Editing a minibinder against a bacterial carboxymuconolactone decarboxylase-like domain-containing protein

Target sequence, possibly one domain of the protein: MLIIIDTCPLMYQELLLTYCVWERKELSQRDRSLITVASLITGGNTEQLTFHLNKAKENGISEEELKEVIIHLAFYAGWPKSMSAMMVAKKVFSEGQ

Starting minibinder, 83 residues: DLDGGPPSPADRLIGRAMIQNGRDAKRYHEENGPEESALSEADVEQVERMIEAIYAARTSRGALRDVRALAEFLMREQRSFLD

Predicted starting complex, target first:
């Protein structure tokens, strides 16, 4: 029963530390989500991207805005990184209810 | 008048960057096929034509218009793929 969570202990710990950072006032939670998504797309970290696309929606960023982020980054992070993000986003937005 | 003069060094830099974006999109389509690409085969042919237009531009206004056309085409196809 417990085993599924045990496969991701470093990610769970990383998310807890991220929440401490996310409560700082210097940037809004919305702005923090935008830069986090941009960083994950640019770095090709599709594993964490799923979580952060959903978190961005919780922080008030629309799906239309997130699609635009991905389109924008094709011209800065490159087409391959943008396409990898597009594939993740299609799954997330088709399931995101 | 600068828009009607020859492309500036800045126009050429922007043009080269946009050409590279088009080439990367074409290469991605060739490596991954249409199912995992935002571009159809016809779209790739259109990208090639737009790249040629950027190369061939004789004025600053023409170069920037052609760059804009390719960027808008790519963005439109990306949006359609996501929708």
């Amino acid at each position: 029963m417990l085993i599924i969570i045990d496969t991701c202990p470093l990610m769970y710990q990383e998310l807890l530390l991220t929440y401490c950072v996310w409560e700082r006032k210097e940037l809004s939670q919305r702005d923090r989500s935008l830069i986090t998504v941009a960083s994950l797309i640019t770095g090709g970290n599709t594993e964490q991207l799923t979580f952060h696309l959903n978190k961005a929606k919780e922080n008030g960023i629309s799906e239309e805005e997130l699609k635009e982020v991905i389109i924008h980054l094709a011209f800065y992070a490159g087409w391959p990184k943008s396409m990898s993000a597009m594939m993740v986003a299609k799954k997330v937005f088709s399931e995101g209810q | 008048d600068l828009d009607g003069g020859p492309p500036s060094p800045a126009d050429r830099l922007i043009g080269r960057a946009m050409i590279q974006n088009g080439r990367d999109a074409k290469r991605y389509h060739e490596e991954n096929g249409p199912e995992e690409s935002a571009l159809s085969e016809a779209d790739v042919e259109q990208v090639e034509r737009m790249i040629e237009a950027i190369y061939a531009a004789r004025t600053s206004r023409g170069a920037l218009r052609d760059v804009r056309a390719l960027a808008e085409f790519l963005m439109r196809e990306q949006r359609s793929f996501l929708d």

The site was mostly helical. Target I71, F75, W79, P80, M83 and M86 formed a nonpolar patch, flanked by the charged E64, K67, E68 and K90. The binder met it mainly with its first and third helices.

All structures and changes in binding described here were computed, and none was measured. Each variant was made from the best design so far. Edited residues belong to the binder, and the residues they touched belong to the target.

The first variant combined A25->L in helix 1 with M75->L in helix 3. The alanine had rested against target W79, and the methionine against I71 and F75. The pair came out far behind in the prediction, with no reliable binding arrangement. Leucine may have crowded the tryptophan, though either edit could have been responsible.

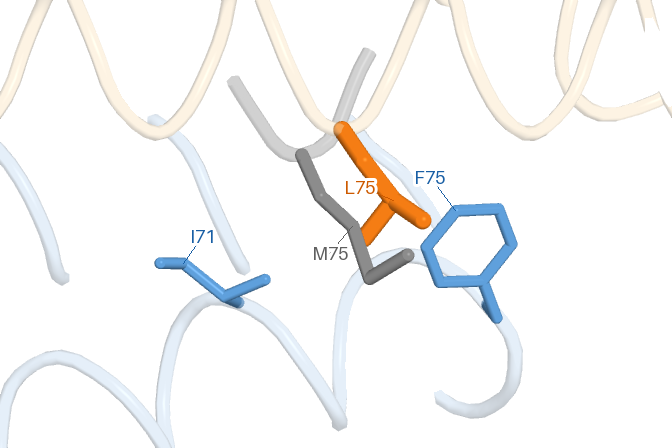
M75->L is shown with the old side chain in gray, the new one in orange, and target I71 and F75 in blue. Only one of the repeated predictions is pictured each time, with dashes for its possible hydrogen bonds; only those that persist from model to model count as bonds in the text.

Next came Q78->L, L82->F and D83->K, near the binder's C-terminus. The glutamine had touched target I71, W79 and M86 and hydrogen-bonded to S82, the leucine had touched K67, I71 and M86, and the aspartate had formed a salt bridge with K67. Predicted binding was about unchanged, and the edits were dropped. Binder L78 kept the packing without the hydrogen bond, F82 added target K90, and the new lysine merely grazed K90. Better nonpolar packing may have offset the lost polar contacts.

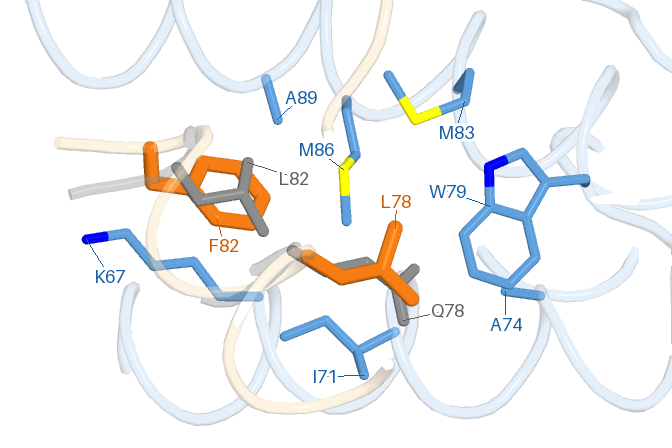
Q78->L and L82->F are shown with target K67, I71, W79 and M86.

Another variant carried Y28->S, A38->E and Q78->V. The helix 1 tyrosine had covered target W79, P80 and M83, the loop alanine had touched M83, and the glutamine had met I71, W79, S82 and M86. These edits were predicted to weaken binding greatly, and no dependable complex emerged. Shortening two interface side chains probably left the patch poorly covered.

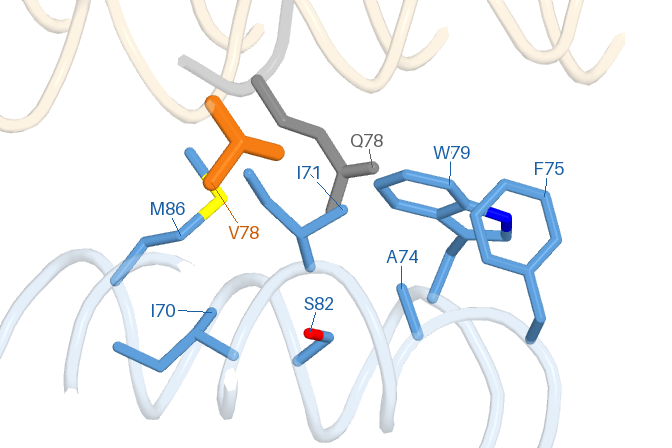
Q78->V appears among target I71, W79, S82 and M86.

In helix 1, D24->E was paired with Y28->W. The aspartate had only brushed target W79, while the tyrosine lay on W79, P80 and M83. This variant came out ahead in the prediction and became the best design so far. Binder E24 hydrogen-bonded to the backbone of target W79 and touched P80, while binder W28 kept the tyrosine's partners. Glutamate's longer reach, tryptophan's broader ring, or both may have helped.

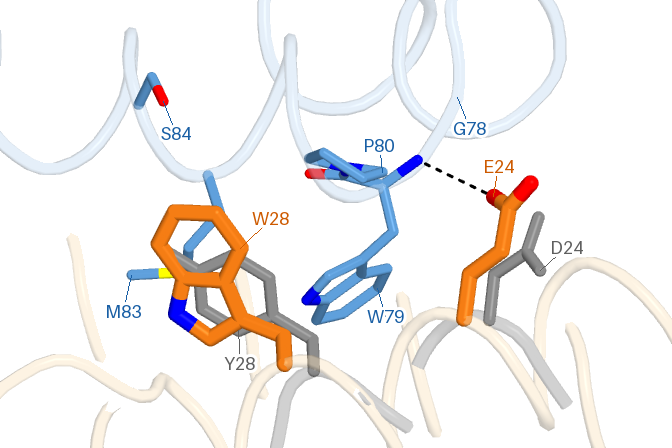
D24->E and Y28->W are drawn beside target W79, P80 and M83.

A25->Q and Q78->F then replaced two residues touching target W79, the latter also contacting I71, S82 and M86. The prediction put this variant far behind, without a trustworthy placement. Both side chains grew, so crowding around the tryptophan was a plausible cause.

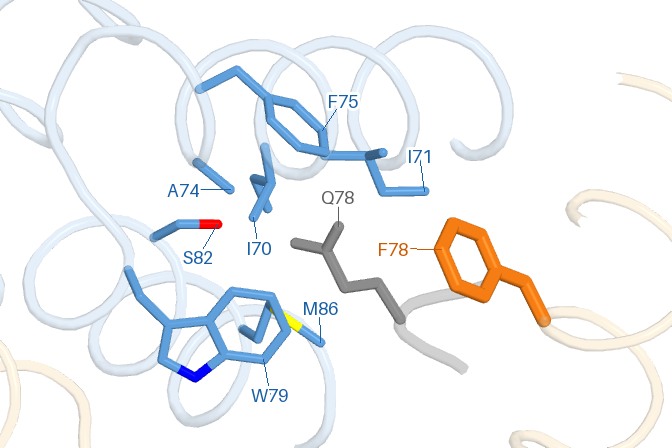
Q78->F is overlaid on the earlier pose, with target I71, W79, S82 and M86.

The following variant joined A17->R to Q78->L. The helix 1 alanine had no steady contact, and the glutamine still bonded to target S82 amid I71, W79 and M86. The pair was predicted to strengthen binding, and both edits were carried forward. Binder L78 retained the nonpolar partners, and R17 skimmed target F75. Elsewhere, binder E24 shifted its packing from target P80 to W79, while binder A38 and R79 picked up target M83 and K67, respectively. Leucine plausibly suited its greasy surroundings, but its share could not be separated from the arginine's.

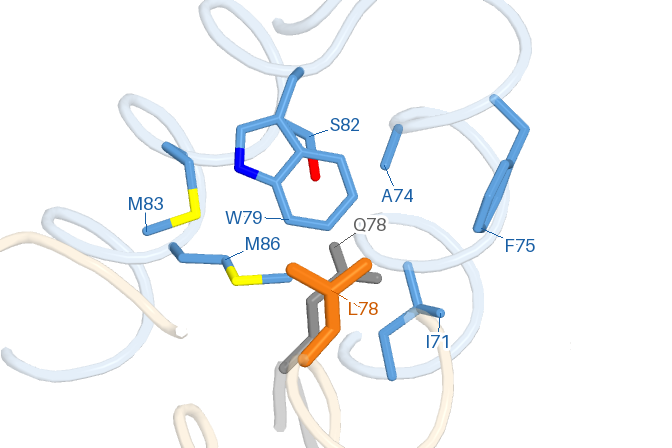
Q78->L is shown among target I71, W79, S82 and M86.

N21->R and A71->V both lay by target F75, which the asparagine had pressed against and the alanine had hardly reached. The variant came out about level in the prediction and was set aside. Binder R21 added hydrogen bonds to the backbone of target A74 and F75, while the valine remained peripheral. The cost of taking arginine out of water may have cancelled the value of those bonds.

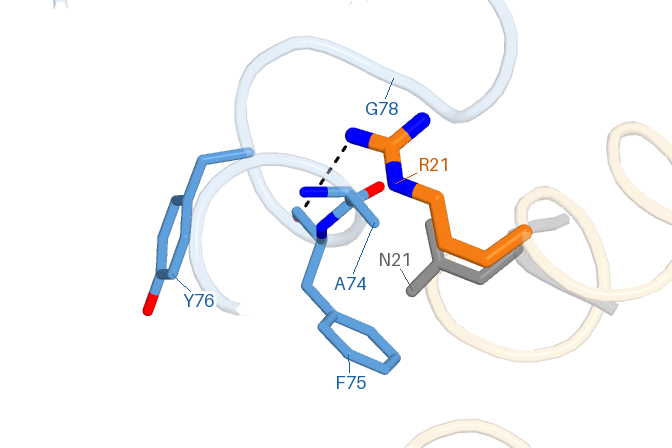
N21->R appears beside target A74, F75 and Y76.

N21->R was then combined with M75->R. Both old residues had touched target F75, and the methionine also I71. Predicted binding again stayed about the same, so neither edit was kept. Binder R21 bonded to the backbone of target F75, and binder R75 preserved the methionine's contacts, probably through its hydrocarbon stem. Binder R79 lost its salt bridge to target E68, perhaps offsetting any gain.

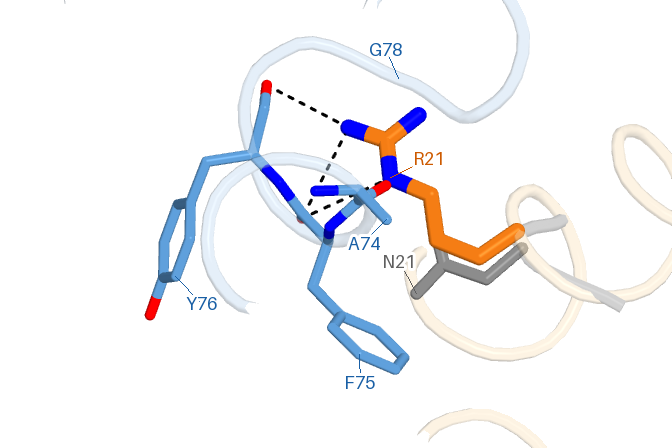
N21->R is drawn with target A74, F75, Y76 and G78.

L74->R, L78->V and L82->Y changed a row of helix 3 leucines that together had covered target K67, I71, F75, W79 and M86. Binding was predicted to weaken sharply, and the binder found no convincing position. Placing a charge against the aromatic F75 and W79 was one likely cost.

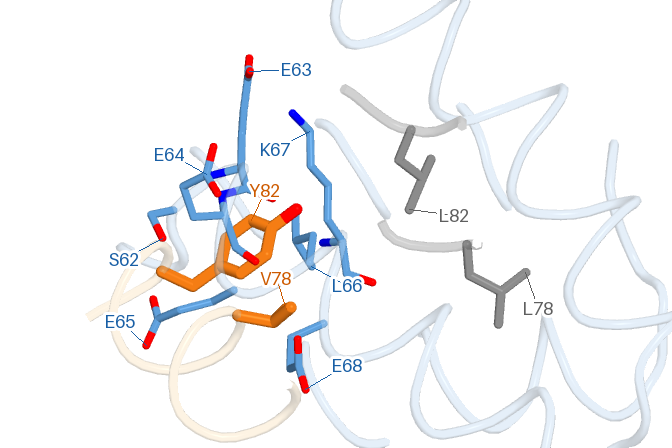
L78->V and L82->Y are overlaid on the earlier pose, with target S62 through E68.

Next were R17->A, M75->R and R79->Q. Binder R17 had grazed target F75, the methionine had touched I71 and F75, and binder R79 had bridged to target E64 and E68 while lying against K67 and I71. The variant fell far behind in the prediction, its placement uncertain. Since M75->R had been tolerated earlier, suspicion fell on the removal of either arginine.

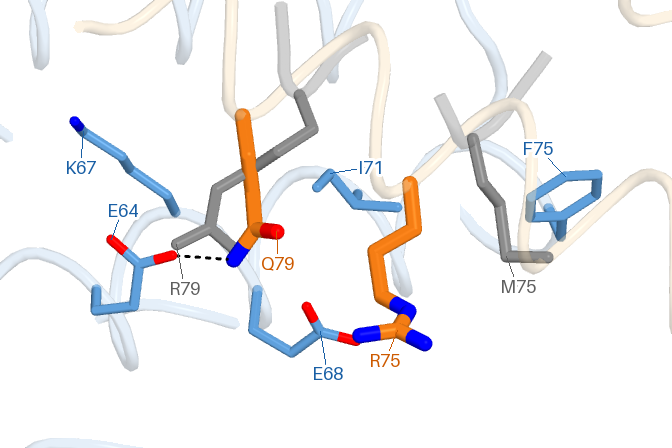
R79->Q and M75->R are shown with target E64, E68, I71 and F75.

L78->V and R79->F altered neighbours, one seated on target I71, W79 and M86, the other paired with E64 and E68. A large weakening of binding was predicted, with no credible complex. Phenylalanine cannot form salt bridges, and valine is shorter and less suited to a helix than leucine, so both may have hurt.

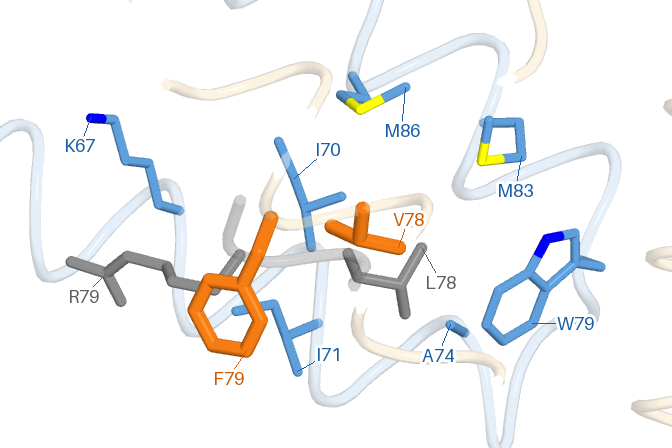
L78->V and R79->F appear with target K67, I71, W79 and M86.

R79->M came with F81->Y. The arginine had paired with target E64 and E68, and the phenylalanine had lain against M83, M86, M87 and K90. This variant also came out far behind in the prediction. Methionine kept only target I71, and tyrosine lost M87, with a few contacts shifting elsewhere. The missing salt bridges were a likely cause, though the added hydroxyl may have contributed.

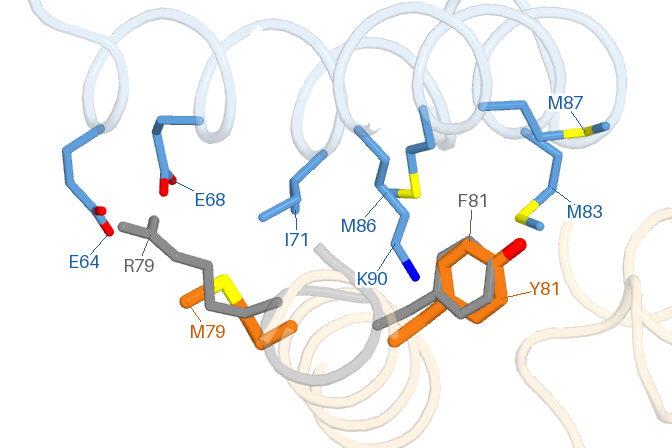
R79->M and F81->Y are drawn with target E64, E68, I71, M83, M87 and K90.

Another variant combined N21->R, M75->R and E77->R. The asparagine had touched target F75, the methionine I71 and F75, and the helix 3 glutamate nothing consistently. Together the edits were predicted to strengthen binding, and all were kept. Binder R21 hydrogen-bonded to the backbone of target A74, F75 and Y76, while binder R75 made only glancing contact and binder R79 lost target E68. E77->R alone distinguished this variant from the earlier, level pair, yet it made no steady contact. Its effect was presumably indirect, perhaps through charge or the positioning of binder R21.

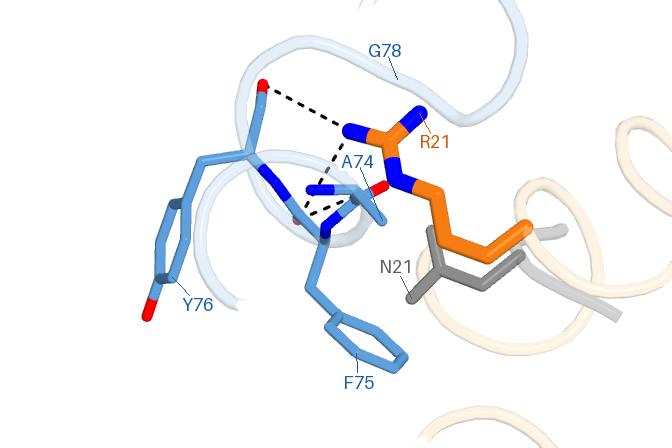
N21->R is shown alongside target A74, F75 and Y76.

M18->L and A25->M changed helix 1 residues resting on target F75 and W79, respectively. The pair landed far behind in the prediction. Both new residues kept the same partners, so the contacts did not explain the loss.

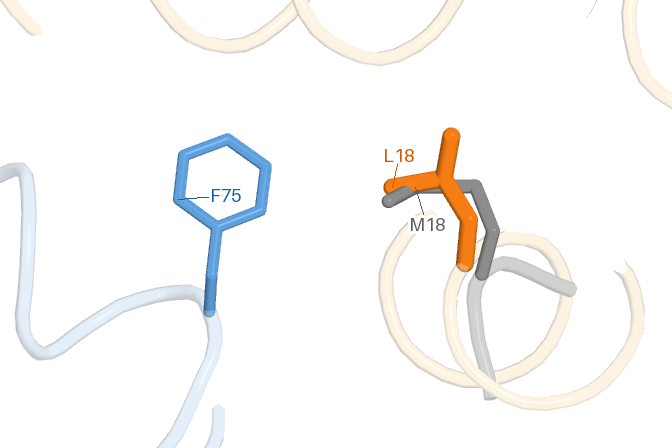
M18->L appears beside target F75.

A25->G, L74->Y and L78->A replaced residues surrounding target W79, with the leucines also covering I71, F75 and M86. Predicted binding weakened greatly, and no reliable arrangement emerged. Glycine may have loosened helix 1, tyrosine may have fitted poorly, and alanine may have left a gap.

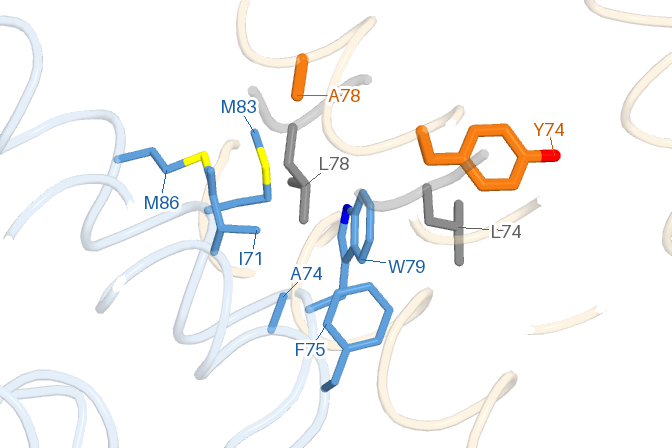
L74->Y and L78->A are overlaid on the earlier pose, with target I71, F75, W79 and M86.

E24->R, A25->Q and A71->S were tried together. The glutamate had bonded to target W79 and touched P80, binder A25 had rested on W79, and binder A71 had brushed F75. The variant came out far behind in the prediction, with its position unresolved. A lost backbone hydrogen bond or crowding of the tryptophan could have accounted for this.

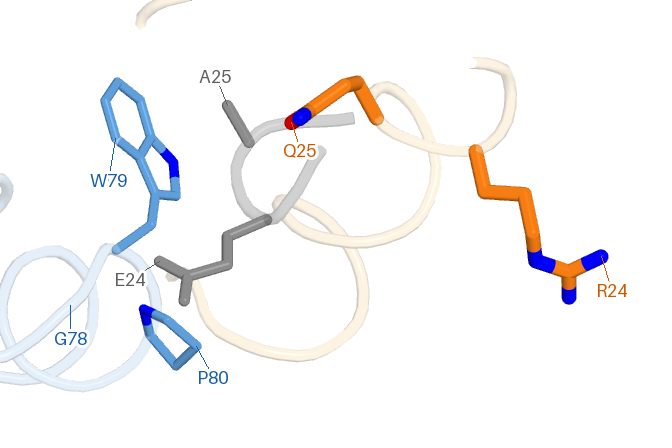
E24->R and A25->Q are overlaid on the earlier pose, with target G78, W79 and P80.

The best design overall carried A17->R, N21->R, D24->E, Y28->W, M75->R, E77->R and Q78->L, and came out far ahead of the start in the prediction.

Final sequence: DLDGGPPSPADRLIGRRMIQRGREAKRWHEENGPEESALSEADVEQVERMIEAIYAARTSRGALRDVRALAEFLRRRLRSFLD

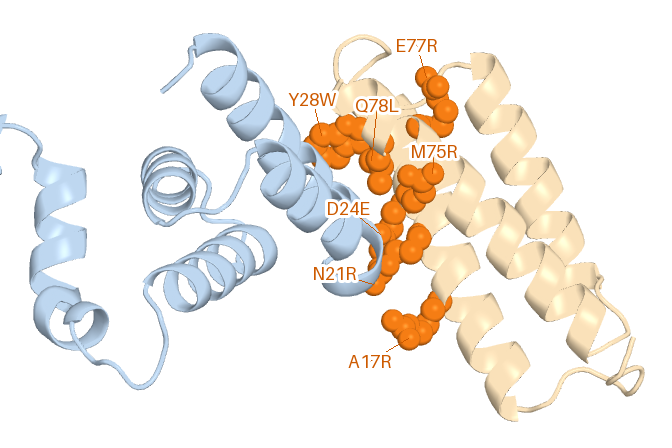
The whole final complex is shown with the target in pale blue, the binder in pale orange, and the side chains that differ from the start as orange spheres.

For this target, the predictions favored a closely fitted nonpolar face: binder M18 and L74 on target F75, binder A25 and W28 on target W79, and binder L78, F81 and L82 across target I71, M83 and M86. Around it they favored long polar side chains, with binder R21 and E24 reaching the target backbone and binder R79 pairing with target E64. Arginine at binder position 77 helped in the company of R21 and R75.

The predictions argued against replacing binder A25 or R79, putting valine, alanine or phenylalanine at position 78, or putting arginine or tyrosine at position 74. Those edits always came with others, so they mark patterns to avoid, without establishing the cost of any one edit.